# A nanobody against a HigA family antidote protein

The starting design was a 124-residue nanobody that sat with all three CDR loops against a largely helical face of its target, a HigA family addiction module antidote protein from Pseudomonadota. All structures and effects here came from comparing computed models, and none was measured.

Target: MTNITSLLVHPGEILRKEYLEPLNMSAGRLAKLLGVPRTRIERIASEQTSISTDTAFRLAKIYQTTPEFWMSMQTSHDLKLAKNQVDVSQIEVLGNLIA

Starting design: QVQLVESGGGLVQAGGSLRLSCAASGFYFSFYNMAWFRRAPGKEREFVAAIRWNPGSTYYTDSVKGRFTISRDHAKNTVSLQMNSLRPEDTAVYYCARPRIISNNVAPELFAYWGQGTRVTVSA

The predicted pose of the binder on its target:
Amino acid sequence: MTNITSLLVHPGEILRKEYLEPLNMSAGRLAKLLGVPRTRIERIASEQTSISTDTAFRLAKIYQTTPEFWMSMQTSHDLKLAKNQVDVSQIEVLGNLIA
Amino acid sequence: QVQLVESGGGLVQAGGSLRLSCAASGFYFSFYNMAWFRRAPGKEREFVAAIRWNPGSTYYTDSVKGRFTISRDHAKNTVSLQMNSLRPEDTAVYYCARPRIISNNVAPELFAYWGQGTRVTVSA
């Protein structure tokens, strides 16, 4: 199966390019359909904020995906961006400490 | 831009085999369900087989179960249809198809983007 972690893409790009644009739907209209503030969807679609679990469940319902699809994409994006920013070189593997 | 290009069609005798291929580009192939449809002369396009993106469950119309196998290659962005034990009634133009949006629903009516098709002729 495709490993979603192989893509470095913000979920907002997927929301814009694969849902809003093909359906000719504005972020405002989607927000109304989801029952959330317009700014929540606008910020996600412009890649300014993360998808929350609440939003993930709502998107999964309306588009017949899963909350896991949205949350995994968000997690993969965040991890790939962080991998060169978080320095773990001073942290020792626990097995060495207890051996 | 979504592009779907079918290949592998041709003339084959009844009982024979063919393998169709569909090269996909212009979209995140690995996230989309994919399908094969066919149109026999004088008939409407009908569903043949679908494969979900995750999990990769497969679905077939009754007349092809056990004879046709749909598969996909995420590395090559291709969908294939292995057609065995071909019959004259399998004669049709075969189309690769993609749904309009990413979803887990593989209902045939959701498929909206089509290739130009590849012709399969099965002689008696």

Numbering is sequential along each chain and follows no antibody scheme. CDR1 lay against the target's nonpolar I4, L7 and I14 and its acidic E13 and E18. CDR2 reached the target's N-terminus and F69, while CDR3 ran from target Y19 and L23 to the loop at Q64.

## The helical face

Round 1 changed I to Y at position 101, where the isoleucine nestled against target Y19, L23 and Y63. Judged against the parent, meaning the best design so far, the edit greatly diminished predicted binding. No reliable pose emerged, perhaps because tyrosine was too bulky for this nonpolar patch.

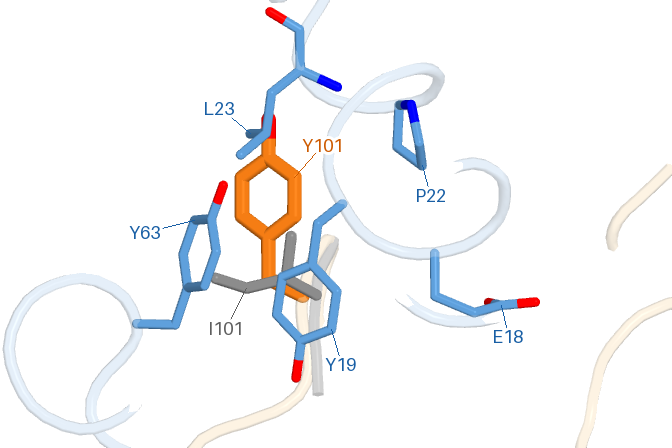
I to Y at position 101, overlaid on the parent's pose near target Y19, L23 and Y63, with the old side chain gray, the new one orange and target residues blue. In every panel, a dashed line is a polar contact in that particular model; the discussion ignores those that don't recur across predictions.

Round 2 tried Y to F at position 28. The tyrosine touched target L7, I14 and E18 and hydrogen-bonded to E13. Following the edit, predicted binding was sharply reduced, and the binder's placement became uncertain. Phenylalanine lacks only the hydroxyl, so a polar partner for E13 probably mattered.

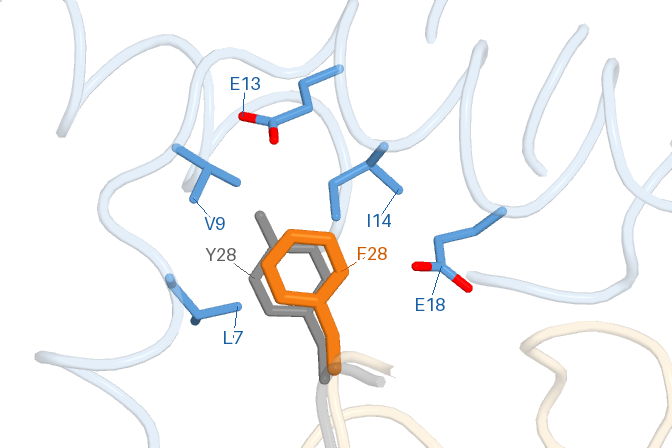
Y to F at position 28, near target L7, E13, I14 and E18.

## The Q64 loop and the acidic patch

Round 3 combined Y to F at position 28, beside target E13, with S to G at position 103, where serine rested on target Q64. The variant showed a large loss of predicted affinity and had no dependable pose. The phenylalanine had already done that alone, leaving glycine's effect unknown.

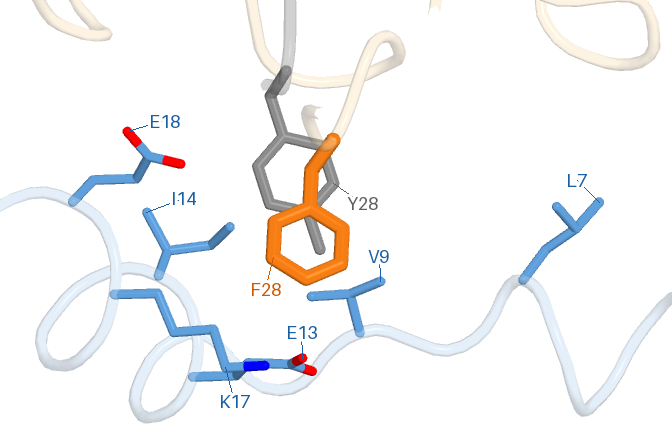
Y to F at position 28, near target E13, K17 and E18.

Round 4 changed S to T at position 103, replacing the same serine on target Q64. This seemed to leave modelled affinity much higher, and the variant became the parent. The threonine hydrogen-bonded to the backbone of target Y63 and Q64. Its branched side chain may have held the hydroxyl in an orientation that serine kept less readily.

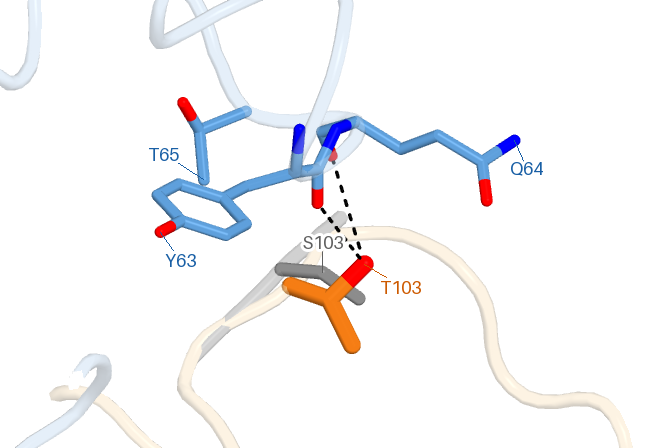
S to T at position 103, near target Y63, Q64 and T65.

Round 5 paired Y to L at position 32 with N to Y at position 104. The original tyrosine hydrogen-bonded to target E18, and the asparagine shared a backbone hydrogen bond with target Q64. Given both edits, the binder was expected to bind far worse. It could not be placed with confidence. Leucine cannot replace the bond to E18, but either edit could have been responsible.

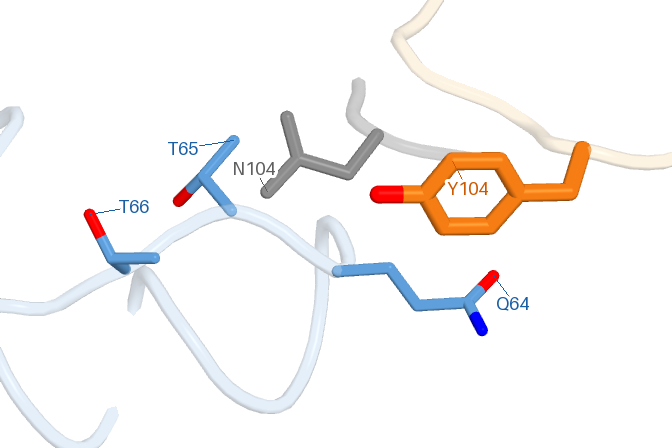
N to Y at position 104, overlaid on the parent's pose near target Q64, T65 and T66.

In round 6 the binder was changed by Y to R at position 28 and P to D at position 55. The tyrosine bonded to target E13 and lay on L7, I14 and E18, while the proline had no consistent contact. What followed was an enhancement of predicted binding, and both edits were carried forward.

The arginine formed salt bridges with target E13 and E18 and still touched I14, although binder I102 stopped packing against target Y19. The aspartate found no steady partner. Charge pairing at position 28 was the likelier explanation, but neither edit was tested alone.

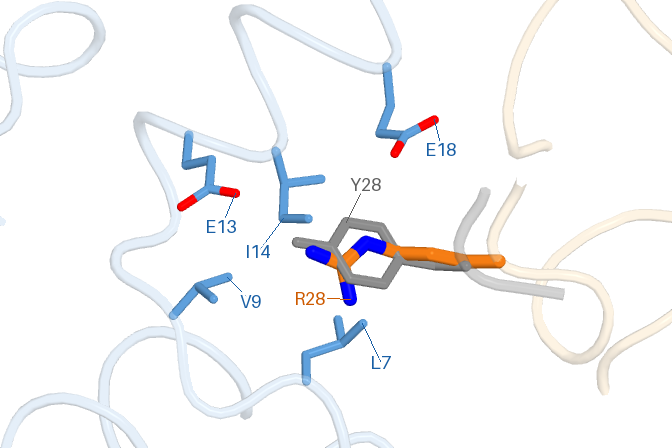
Y to R at position 28, near target E13, I14 and E18.

Round 7 tried N to T at position 104, whose backbone bonded to that of target Q64. Against the new parent, this conferred much weaker predicted binding. Threonine kept the bond and added another to the Q64 backbone, while binder I101 lost contact with target Y63. The branched residue may have shifted CDR3, costing more in packing than the bond returned.

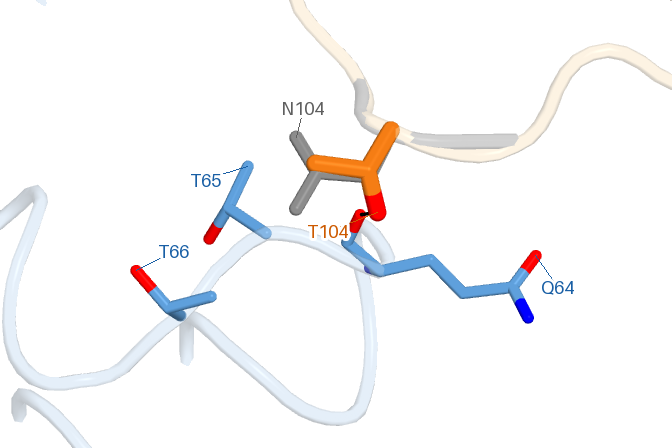
N to T at position 104, near target Q64, T65 and T66.

## CDR2 and the CDR3 polar contacts

Round 8 made W to I at position 53 and T to A at position 103. In this parent, the tryptophan covered target T2, I4 and F69 and bonded to T2 through its backbone, and the threonine held the target's Y63 and Q64 backbone. Following these edits, predicted binding fell steeply, with no trustworthy pose. Losing the broad ring, the hydroxyl or both could explain it.

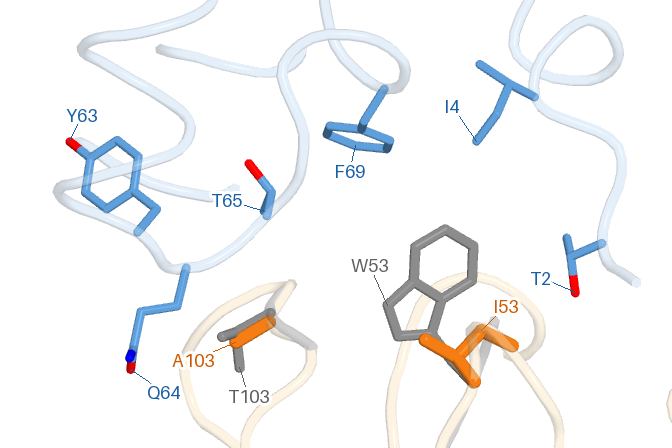
W to I at position 53 and T to A at position 103, overlaid on the parent's pose near target I4, Y63, Q64 and F69.

Round 9 combined N to S at position 104 with N to H at position 105. Both asparagines hydrogen-bonded to target Q64, the first through its backbone. The result was a large predicted affinity loss and an unresolved placement. The pair may have helped shape CDR3, though their roles were not separated.

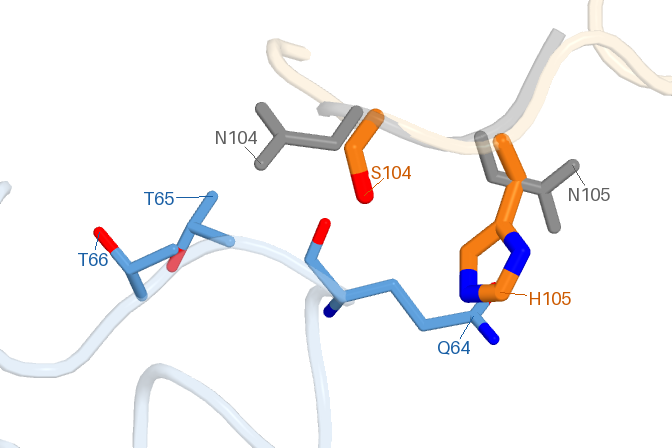
N to S at position 104 and N to H at position 105, overlaid on the parent's pose near target Q64, T65 and T66.

Round 10 made R to Y at position 28 and N to K at position 105, replacing the partners of the target's glutamates and Q64, respectively. These appeared to leave computed affinity far lower, without a convincing pose. Tyrosine at 28 had supported a pose earlier, which cast suspicion on the lysine without isolating it.

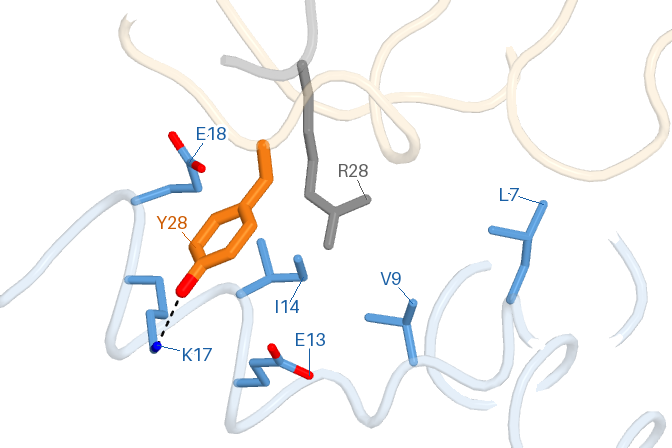
R to Y at position 28, near target E13, I14 and E18.

Round 11 changed N to D at position 54, which only grazed target M1 and T2. With this edit the binder was predicted to bind about as well as before, and the parent was retained. Aspartate brushed the same residues, probably too lightly for its charge to matter.

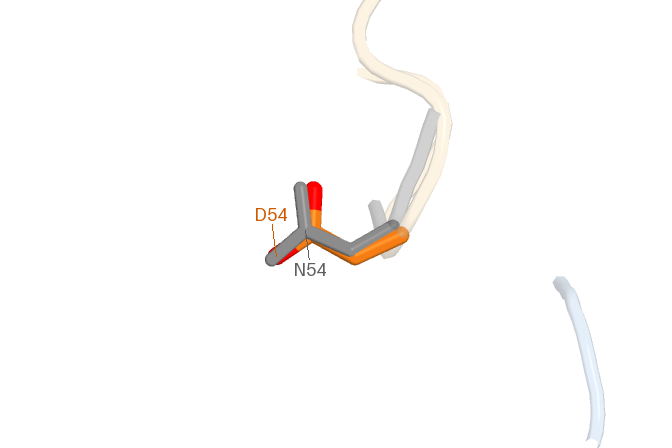
N to D at position 54, with no target residue close enough to draw.

Round 12 introduced Y to F at position 32 and T to L at position 103. The tyrosine bonded to target E18, and the threonine to the target's Y63 and Q64 backbone. A severe impairment of predicted binding followed. Phenylalanine scarcely reached E18, leucine merely leaned on Q64, and binder I101 came away from target Y63. Nonpolar contact apparently could not replace the hydrogen bonds at one or both sites.

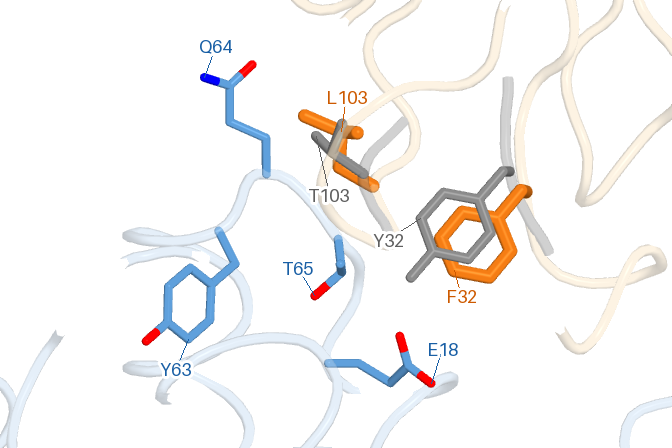
Y to F at position 32 and T to L at position 103, near target E18, Y63 and Q64.

## The target's N-terminus and nonpolar patches

Round 13 tried S to R at position 30, whose backbone bonded to target T2. Judged against the parent, it left predicted binding essentially unchanged and was not kept. Arginine lay against target N3, while binder F31 and W53 lost their contacts with T2. This edge of the interface seemed able to rearrange at little net cost.

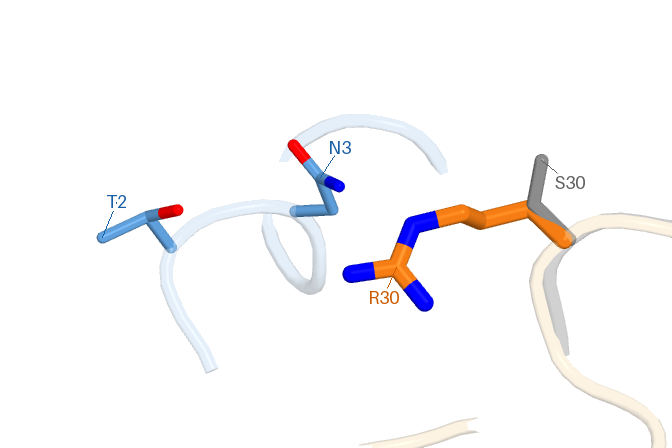
S to R at position 30, near target T2 and N3.

Round 14 changed R to Y at position 100, where arginine lay along target P22 and L23. After the edit, modelled binding was greatly reduced and the pose was uncertain. A rigid ring may have been unable to follow that surface as the flexible arginine did.

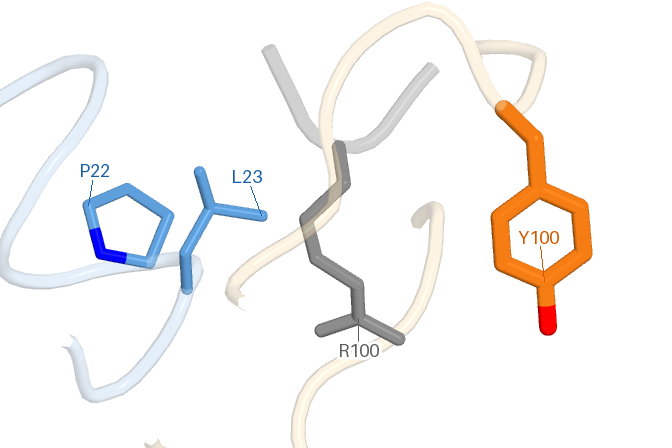
R to Y at position 100, overlaid on the parent's pose near target P22 and L23.

Round 15 joined I to W at position 101, against target Y19, L23 and Y63, with N to S at position 104, on the target's Q64 backbone. The variant suffered a heavy loss in predicted affinity and gave no reliable complex. Crowding at 101 would agree with round 1, but the serine also appeared in round 9 and could have contributed.

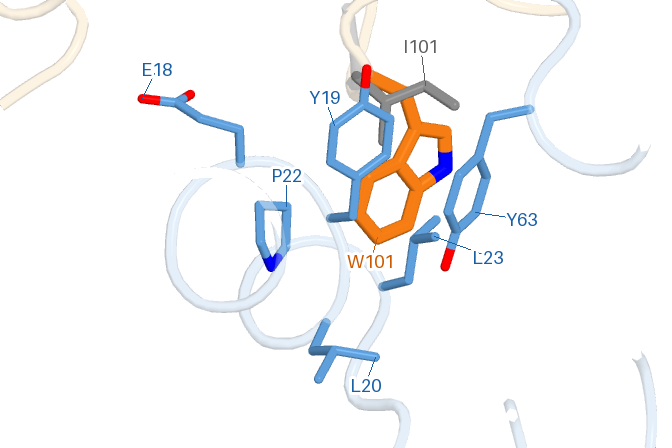
I to W at position 101, overlaid on the parent's pose near target Y19, L23 and Y63.

Round 16 changed F to Q at position 31, whose ring sat on target T2, I4 and L7. This seemed to leave predicted affinity much lower, with no settled pose. A polar amide was presumably a poor substitute on that largely hydrophobic surface.

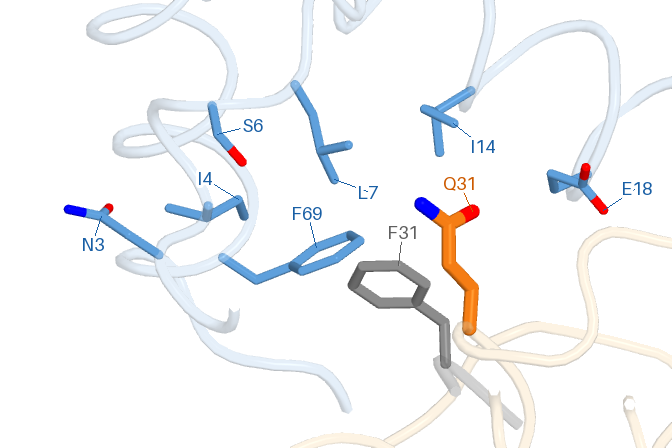
F to Q at position 31, near target I4, L7 and F69.

## The whole interface

The best design was the round 6 variant, carrying Y to R at position 28, P to D at position 55 and S to T at position 103. Its interface was confidently modelled, and its predicted binding was far better than the start's.

Final design: QVQLVESGGGLVQAGGSLRLSCAASGFRFSFYNMAWFRRAPGKEREFVAAIRWNDGSTYYTDSVKGRFTISRDHAKNTVSLQMNSLRPEDTAVYYCARPRIITNNVAPELFAYWGQGTRVTVSA

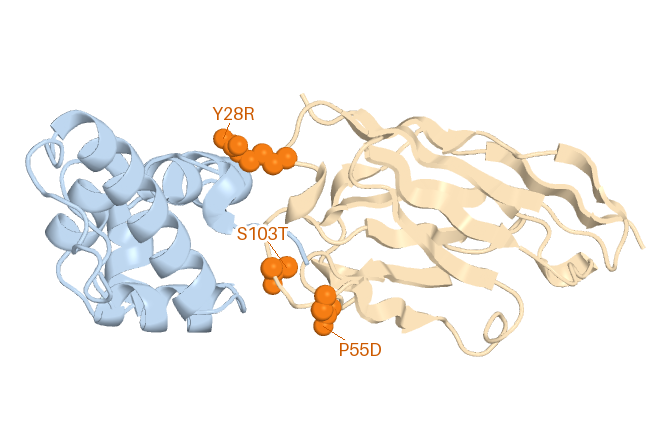
The final complex, with the target pale blue, the binder pale orange and side chains that differ from the start as orange spheres.

The predictions favored a binder with polar partners for the target's E13 and E18: arginine at 28, seen only alongside binder D55, and probably tyrosine at 32. They favored aromatic rings at binder 31 and probably 53 over target I4, L7 and F69. In CDR3 they favored flexible arginine at 100, compact isoleucine at 101, threonine at 103 to bond with the target backbone, and asparagine at 104 and perhaps 105. Binder I102 also contributed contacts but was never varied, while positions 30 and 54 tolerated the edits tried.

On this evidence, the things to avoid were aromatic bulk at 100 or 101, a polar side chain at 31, threonine at 104, and the loss of hydrogen-bonding groups facing the target's glutamates or its Q64 loop.